# Side-chain replacements in an antibody against a DUF1540 protein

An arginine projects from a short helical turn of the target, a DUF1540 domain-containing protein from Eubacteriales, and all three heavy-chain CDR loops of an antibody Fv gather around it. Acidic residues lie to either side, while the light chain meets the polar loop that precedes the turn. Every structure and every effect on binding described here is predicted by computation, not measured.

Target sequence: MTYLSCDVMNCINNKDRYCCRPDIQVSGRSANDPRQTSCASFSDATDSAQNAVGTVLPNTSLEIYCEAENCKYNHEERCSAEHINIDAESEIPHSQSYTQCGTFESK

Starting design: VH: QVQLVQSGAEVKKPGASVKVSCKASGYGATNGVTHWVRQAPGQGLEWMGYIIFYNGRTKYAQNFQDRVTMTRDTSISTAYMELSRLRSDDTAVYYCAREDGDLGPFILVYWGQGTTVTVSS VL: DIVMSQSPSSLSASVGDRVTITCKSSQSLYPEPKDKYALAWYQQKPGKSPKLLIYWASTLQSGVPDRFSGSGSGTDFTLTISSLQPEDFATYYCQQFFTFATFGQGTKLEIK

The two are predicted to dock like this:
């Protein structure tokens, strides 16, 4: 279990910088920099056809599945960091490619 | 499309600092990632680092880590690169460049016109 | 650290010629699972800023003439101009973006 903070404020799962999901997937198998990763669980809340009705309470700690094999915290596609931050590259990221694991460190 | 306009040429003495500005305009001017790349006379391109415009996070090339500072002012859509403890081999044209977020990281699509910095005693 | 080496350092050619420029990296630029190589090509004319031509080794940037093409794999890449035009006389740089960014030293293409 890893503590997660998330700056992607337009994600349907974001509540007060926490994630309402029980887990997330971090992509970027060959990443060598945080900006080559992304949150694959991102869902744009501005897609008006979808309303989140799942978990109503944010999780401060959740399972982090991670494809980034070059990250020092990656152990068998699971994150071992105590804390991670999911960063936004813009005020309103319109796709997962504008999100990233800001905690990524290459081996 | 984003347009980048840089500050004017500078002449500095060894040991001084220089701060180059890069003002973005157009679609996406307040978002994105700005890189700095320099080119010494008759030489190739040398990547110096980047700054994420939205949150101010930076990554510097290792050989500039102790002398470079990159900042931005979101209110005027302007990024800055400051290089300290200048020496004569820092004489170069300094470019800012921006990614197009859809193409991927480190792909430099939009370029400023360049700023000539001359370091001479 | 990834070292990028271009060849030739310079060449002379005539309008209408087919030109190839090569770029070698010190290690593979294949970021699995993507099926593409992390390599870009730039054109720079004297006194001007660089211009992106090709990214992901073979994808042509919007607005770039289709006489430009890129190919290669692993560590060996080429830029080809199929029929050289007067405006193509410039210096060409390859750039890896597998680990940060590193440019080749450039290839100067001159009119013969």
């Amino acid at each position: 279990m890893t503590y997660l903070s998330c700056d992607v404020m337009n994600c349907i799962n974001n509540k007060d910088r926490y994630c309402c999901r029980p887990d997330i997937q971090v992509s970027g198998r060959s990443a060598n920099d945080p900006r080559q990763t992304s949150c694959a669980s991102f869902s744009d809340a501005t897609d008006s056809a979808q309303n989140a009705v799942g978990t109503v309470l944010p999780n401060t700690s959740l399972e982090i599945y991670c494809e980034a094999e070059n990250c020092k915290y990656n152990h068998e596609e699971r994150c071992s960091a105590e804390h991670i931050n999911i960063d936004a590259e813009s005020e309103i990221p319109h796709s997962q490619s504008y999100t990233q694991c800001g905690t990524f460190e290459s081996k | 499309q984003v347009q980048l306009v840089q500050s004017g040429a500078e002449v500095k003495k060894p040991g001084a600092s220089v701060k180059v500005s890069c003002k973005a305009s157009g679609y996406g001017a307040t978002n994105g990632v700005t890189h700095w790349v320099r080119q010494a006379p008759g030489q190739g391109l040398e990547w110096m680092g980047y700054i994420i415009f939205y949150n101010g996070r930076t990554k510097y090339a290792q050989n500039f880590q102790d002398r470079v500072t990159m900042t931005r002012d979101t209110s005027i859509s302007t990024a800055y690169m400051e290089l300290s403890r200048l020496r004569s081999d820092d004489t170069a044209v300094y470019y800012c460049a921006r990614e197009d977020g859809d193409l991927g990281p480190f792909i430099l699509v939009y370029w400023g016109q360049g700023t000539t910095v001359t370091v001479s005693s | 650290d990834i070292v990028m080496s271009q060849s030739p350092s310079s060449l002379s050619a005539s309008v209408g010629d087919r030109v190839t420029i090569t770029c070698k990296s010190s290690q593979s630029l294949y970021p699995e699972p993507k099926d593409k190589y992390a390599l870009a090509w730039y054109q720079q004319k004297p006194g001007k800023s660089p211009k992106l031509l090709i990214y992901w080794a073979s994808t042509l940037q919007s607005g770039v003439p289709d006489r430009f093409s890129g190919s290669g794999s692993g560590t060996d890449f080429t830029l080809t101009i199929s029929s050289l035009q007067p405006e193509d006389f410039a210096t060409y740089y390859c750039q890896q973006f597998f680990t940060f960014a590193t440019f080749g030293q450039g290839t100067k293409l001159e009119i013969k």

Binder residues carry the prefix H: or L: for the heavy or light chain, and target residues carry none. Numbering is sequential along each chain and follows no antibody scheme. The central arginine is thus Arg35, and its acidic neighbours are Asp33 and Glu89. Each mutant is compared with the template, the best design up to that point.

## L:E32F

L:Glu32, in CDR-L1, makes a backbone hydrogen bond to Ser30. Replacing it with phenylalanine is predicted to diminish binding. The mutant cannot be placed reliably on the target, so its contacts are unknown, but a hydrophobic ring may be ill suited to this polar loop.

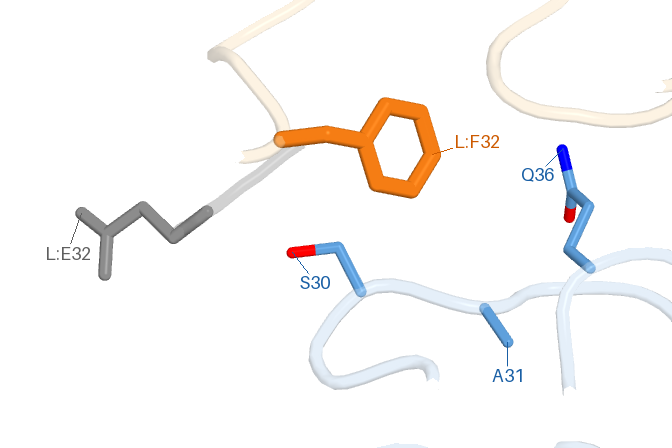
L:E32F is laid onto the template's pose near Ser30, Ala31 and Gln36, with the old side chain gray, the new one orange and target residues blue. Throughout, dashed lines are the polar contacts of just the one model drawn; the text follows the consensus of the predictions, so the two can differ.

## L:F98Y

Tyrosine adds a hydroxyl to L:Phe98, a CDR-L3 residue whose backbone hydrogen-bonds to Asn32. The mutant ranks lower. Its pose is uncertain, and it is only a conjecture that the longer side chain fits poorly here.

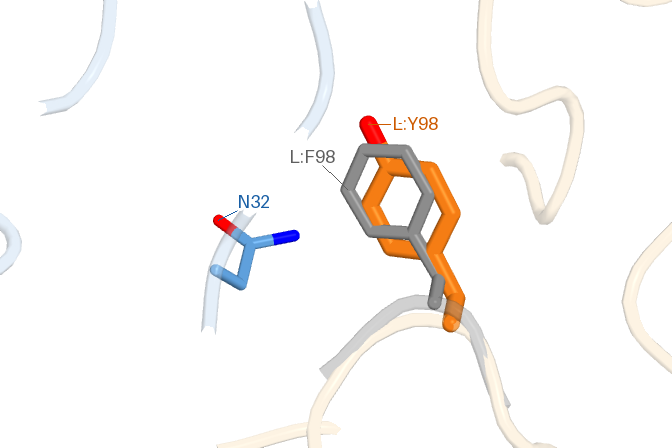
L:F98Y is shown beside target Asn32.

## H:V33Y

H:Val33 of CDR-H1 rests against Arg35. With tyrosine in its place, the modelled interaction gets weaker. No dependable structure emerges, although a ring much larger than valine could plausibly crowd the arginine.

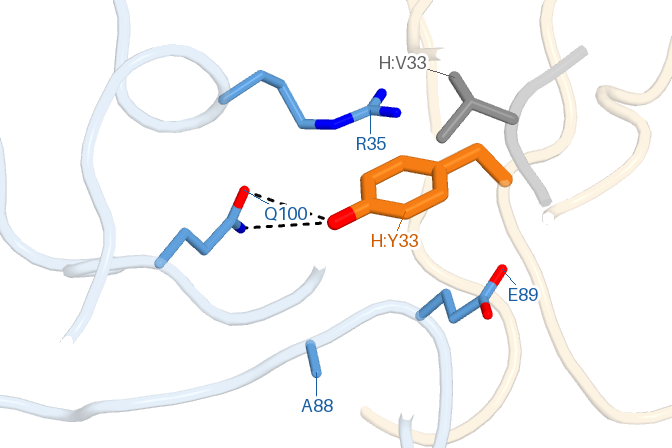
H:V33Y is shown with Arg35, Ala88, Glu89 and Gln100.

## H:Y50W

In CDR-H2, H:Tyr50 hydrogen-bonds to Asp33 and lies against both Asp33 and Arg35. Its replacement by tryptophan is computed to be unfavorable. The new contacts cannot be established, but tryptophan is bulkier and lacks the hydroxyl that suits a carboxylate, and either difference could matter.

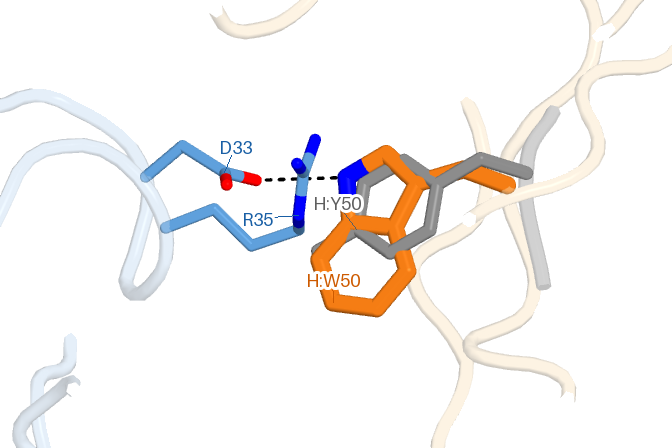
H:Y50W appears with Asp33 and Arg35.

## L:P31Y

L:Pro31, in CDR-L1, only grazes Ser30. The tyrosine mutant is predicted to bind better and becomes the template. Its ring settles against Ser30, probably covering surface that proline cannot reach. Elsewhere, L:Pro33 also meets Ser30 and H:Arg57 hydrogen-bonds to Gln100, while L:Phe97 loses its backbone bond to Gln36.

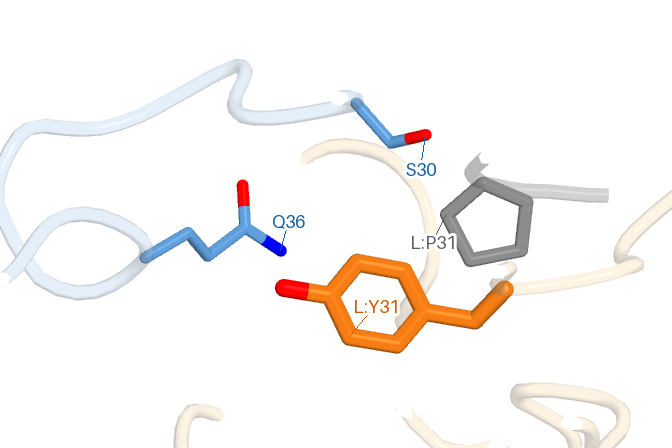
L:P31Y is drawn with Ser30 and Gln36.

## H:E99D

H:Glu99 of CDR-H3 forms a salt bridge with Arg35 but also sits near the like charge of Glu89. Shortening it to aspartate is predicted to boost binding, and the replacement is carried forward. The salt bridge survives without the close approach to Glu89, which suggests that the shorter acid keeps the attraction with less repulsion. Among other shifts, H:Asp102 gains a backbone hydrogen bond to Tyr98 and L:Glu32 comes against Arg29.

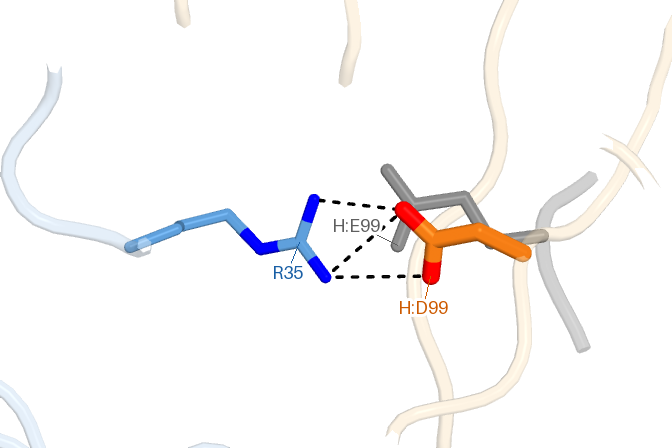
H:E99D is shown next to Arg35.

## H:P105Q

Glutamine replaces H:Pro105, a CDR-H3 residue that leans on Arg35. The mutant is predicted to bind worse than the template, now L:P31Y + H:E99D. Glutamine still touches Arg35, but neighbouring H:Phe106 loses contact with Asp33. The rigid proline ring may help hold this part of the loop in shape.

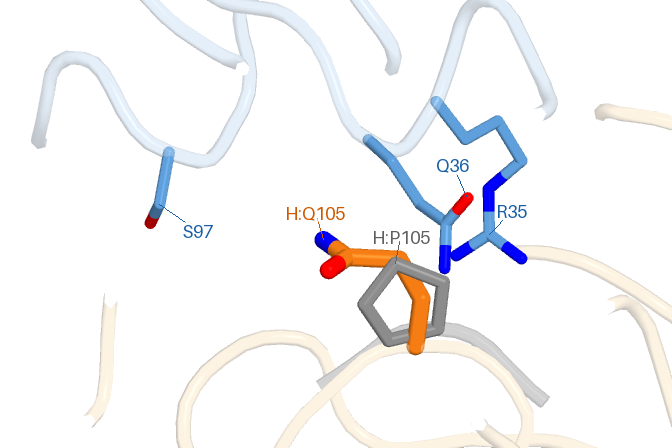
H:P105Q appears with Arg35, Gln36 and Ser97.

## H:D100K

H:Asp100, also in CDR-H3, has only a glancing contact with Tyr98. Reversing its charge with lysine is computed to be unfavorable. Lysine finds no consistent partner on the target, and L:Glu32 parts from Arg29. These small changes do not clearly explain the result.

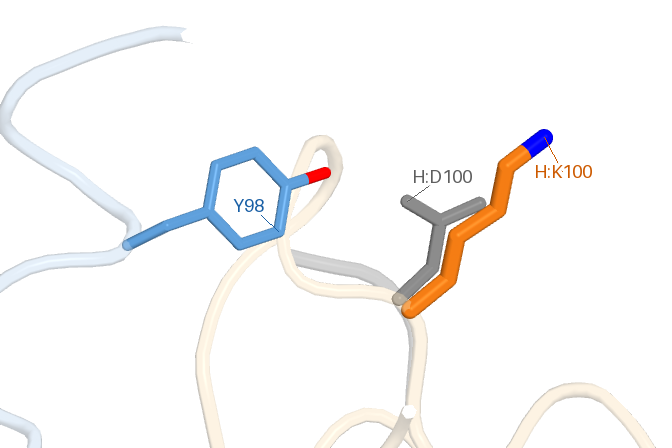
H:D100K is drawn with Tyr98.

## H:Y54L

The ring of H:Tyr54, in CDR-H2, lies along Glu89, Ser90 and Glu91. Leucine here leaves predicted binding about the same, and the template is retained. Leucine still covers Ser90 and Glu91, while Glu89 is picked up by H:Val33 and by a main-chain hydrogen bond with H:Gly32. These adjustments may compensate for the missing ring.

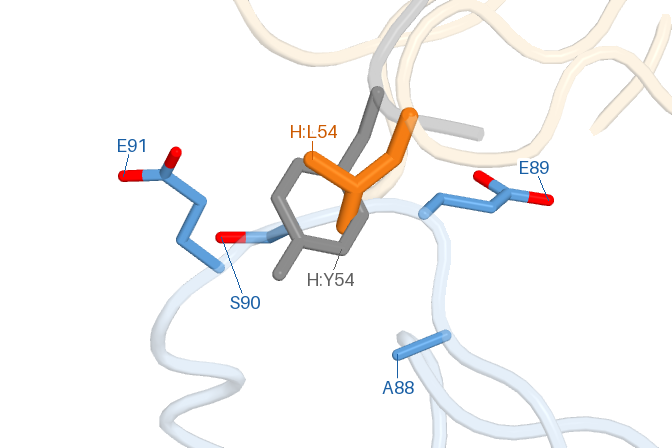
H:Y54L is shown with Ala88, Glu89, Ser90 and Glu91.

## H:V33I

Isoleucine adds a single carbon to H:Val33, which contacts Arg35. The modelled interaction gets much weaker. Isoleucine reaches both Arg35 and Glu89, but H:Tyr50 loses its hydrogen bond and packing with Asp33, and H:Ile52 leaves Arg35. H:Asn55 and H:Arg57 form new contacts with Asp7. Even slight extra bulk appears to shift the heavy chain out of its close fit around the arginine.

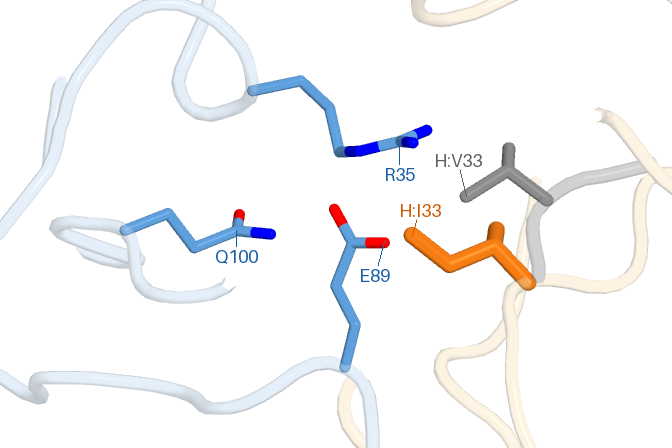
H:V33I appears with Arg35, Glu89 and Gln100.

## H:V33K

Lysine brings a long, positively charged side chain to the place where H:Val33 meets Arg35. This mutant ranks far lower. It yields no trustworthy pose, but crowding would be consistent with the tyrosine and isoleucine results, and repulsion from Arg35 may add to it.

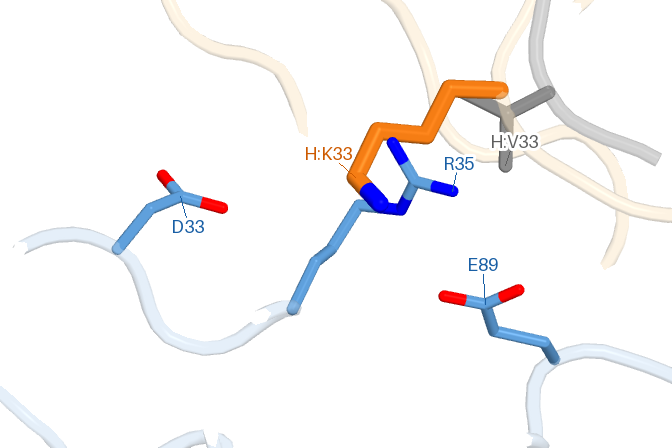
H:V33K is superimposed on the template's pose, with Asp33, Arg35 and Glu89 drawn.

## H:P105D

Aspartate puts a negative charge at H:Pro105, which lies against Arg35. The replacement is predicted to diminish binding. A salt bridge to Arg35 does form, but the carboxylate also approaches Glu89, H:Ile52 loses the arginine, and H:Asp102 loses its backbone bond to Tyr98. As with glutamine, removing proline may loosen the loop, here with charge repulsion as a further cost.

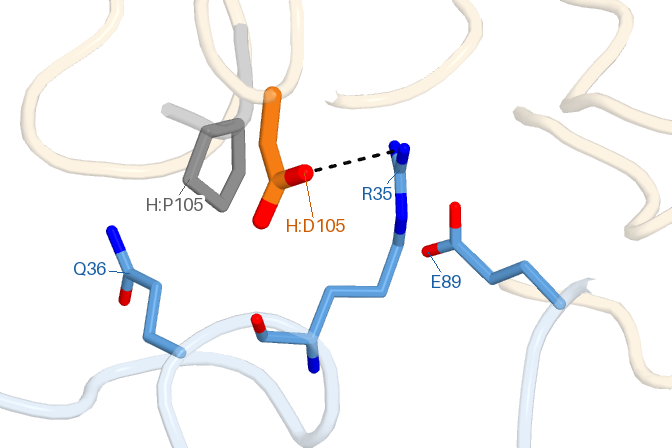
H:P105D is shown with Arg35, Gln36 and Glu89.

## H:F106M

H:Phe106 of CDR-H3 sets its ring against Asp33. The methionine mutant is predicted to bind far worse. Methionine merely brushes Asp33 and Arg35, and, as in H:V33I, H:Tyr50 releases Asp33 while H:Ile52 releases Arg35. The flat, rigid ring probably supports the surrounding contacts in a way that a flexible chain cannot.

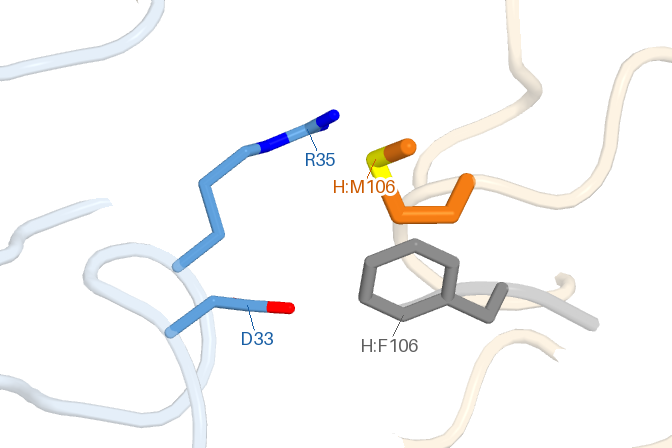
H:F106M is drawn with Asp33 and Arg35.

## L:P33D

L:Pro33, in CDR-L1, rests on Arg29. Aspartate at this position is computed to be favorable and joins the template. It hydrogen-bonds to the backbone of Gly28, Arg29 and Ser30 and to the Ser30 side chain, while lying against Gly28 and Arg29. Nearby, L:Tyr31 reaches Gln36 and L:Glu32 makes a backbone bond to Ser30. A carboxylate is a good acceptor for the exposed amides of a loop, and this likely outweighs its proximity to Glu67.

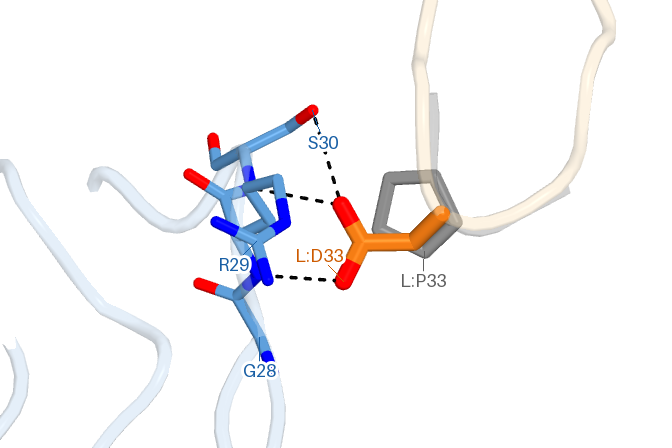
L:P33D appears with Gly28, Arg29 and Ser30.

## L:D33M

Methionine replaces the newly adopted L:Asp33, which hydrogen-bonds along Gly28 to Ser30 and sits near Glu67. The modelled interaction gets weaker. Methionine keeps the packing against Gly28 and Arg29 but none of the hydrogen bonds, supporting the inference that aspartate's advantage lies in its polar contacts.

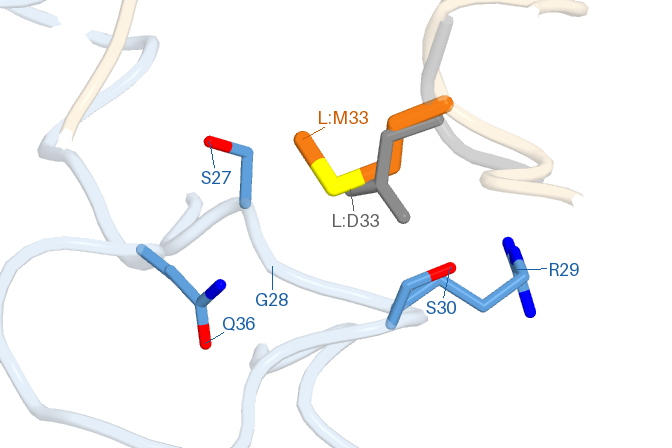
L:D33M is shown with Ser27, Gly28, Arg29, Ser30 and Gln36.

## H:G101K

H:Gly101 of CDR-H3 is only marginally in touch with Ser97 and Tyr98. The lysine mutant ranks about level with the template and is not kept. Lysine forms a salt bridge with Glu89, hydrogen-bonds to the backbone of Arg35 and Ser97, and lies against Arg35, Glu89 and Tyr98. These gains may be cancelled by the nearby positive charge of Arg35 and by losses elsewhere, including the salt bridge from H:Lys59 to Asp33.

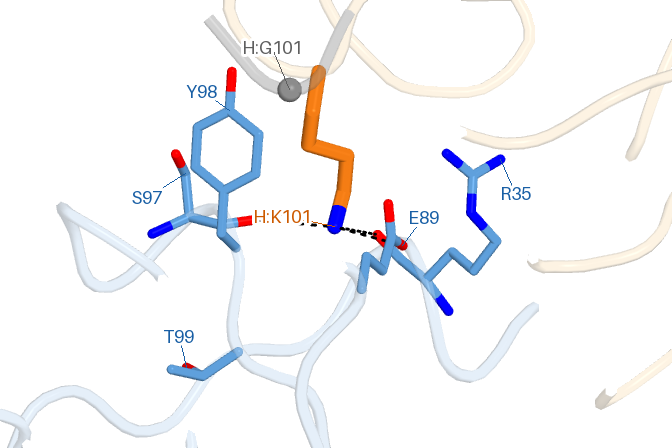
H:G101K is drawn with Arg35, Glu89, Ser97, Tyr98 and Thr99.

## L:F98N

In the current template, the backbone of L:Phe98 hydrogen-bonds to Asn32 and Gln36. Asparagine here is computed to be roughly neutral, so phenylalanine stays. The backbone bonds persist, and the new amide adds a hydrogen bond to Asn32. The position seems to act mainly through its main chain, tolerating a smaller residue although the larger tyrosine ranks lower.

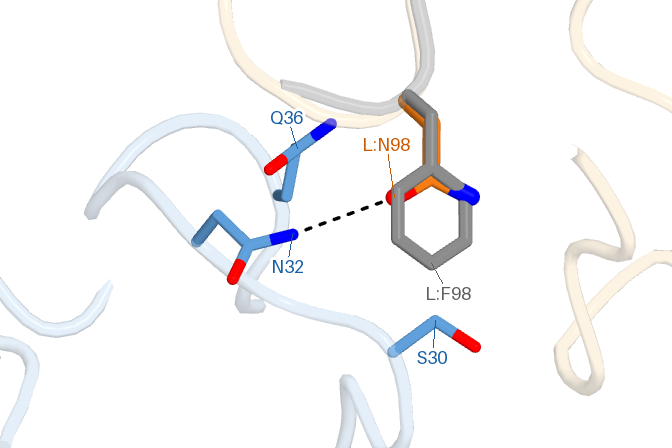
L:F98N appears with Ser30, Asn32 and Gln36.

## H:V33Y on the L:P31Y + H:E99D + L:P33D template

Tyrosine again replaces H:Val33, which still contacts Arg35 in the updated template. The replacement is predicted to diminish binding greatly. Once more the pose is unresolved, and the changes adopted elsewhere apparently create no room for a ring beside the arginine.

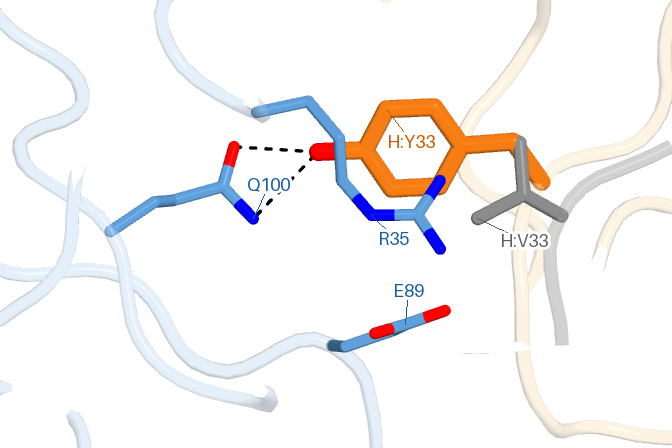
H:V33Y is shown with Arg35, Glu89 and Gln100.

## The design carrying L:P31Y + H:E99D + L:P33D

The best design of the series combines these three replacements and ranks far higher than the start. Its interface is predicted with confidence.

Final sequence: VH: QVQLVQSGAEVKKPGASVKVSCKASGYGATNGVTHWVRQAPGQGLEWMGYIIFYNGRTKYAQNFQDRVTMTRDTSISTAYMELSRLRSDDTAVYYCARDDGDLGPFILVYWGQGTTVTVSS VL: DIVMSQSPSSLSASVGDRVTITCKSSQSLYYEDKDKYALAWYQQKPGKSPKLLIYWASTLQSGVPDRFSGSGSGTDFTLTISSLQPEDFATYYCQQFFTFATFGQGTKLEIK

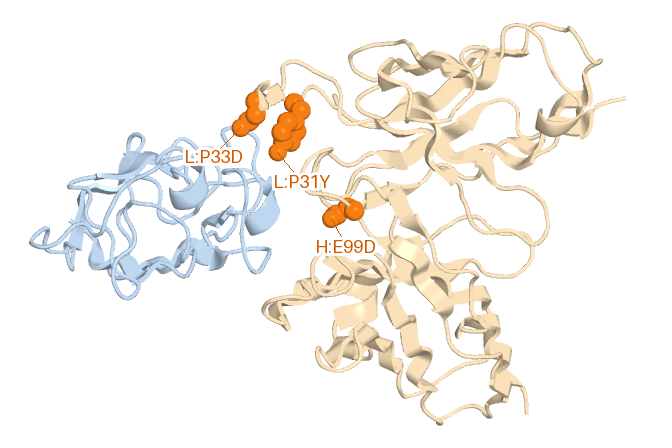
The whole final complex is shown with the target pale blue, the binder pale orange and the side chains that differ from the start as orange spheres.

## What the target asks of a binder

The predictions favor a closely fitted enclosure around Arg35 and Asp33. It consists of a small valine at H:33, a hydrogen-bonding tyrosine at H:50, proline at H:105 and a phenylalanine ring at H:106, with H:Ile52 alongside. A short acid at H:99 pairs with Arg35 while staying clear of Glu89. Along the target loop from Gly28 to Ser30, the predictions favor tyrosine at L:31 for packing and aspartate at L:33 for hydrogen bonds to the backbone. The acids at L:32 and H:100 are also preferred to the alternatives tried, for less evident reasons.

There is some latitude at H:54, H:101 and L:98, where leucine, lysine and asparagine respectively make little predicted difference. The changes most to be avoided are added bulk at H:33 and loss of the ring at H:106, followed by larger aromatics at H:50 or L:98 and removal of the proline at H:105. New charges near the centre also call for care, because Arg35 and Glu89 lie so close together that a side chain attracted to one can be repelled by the other.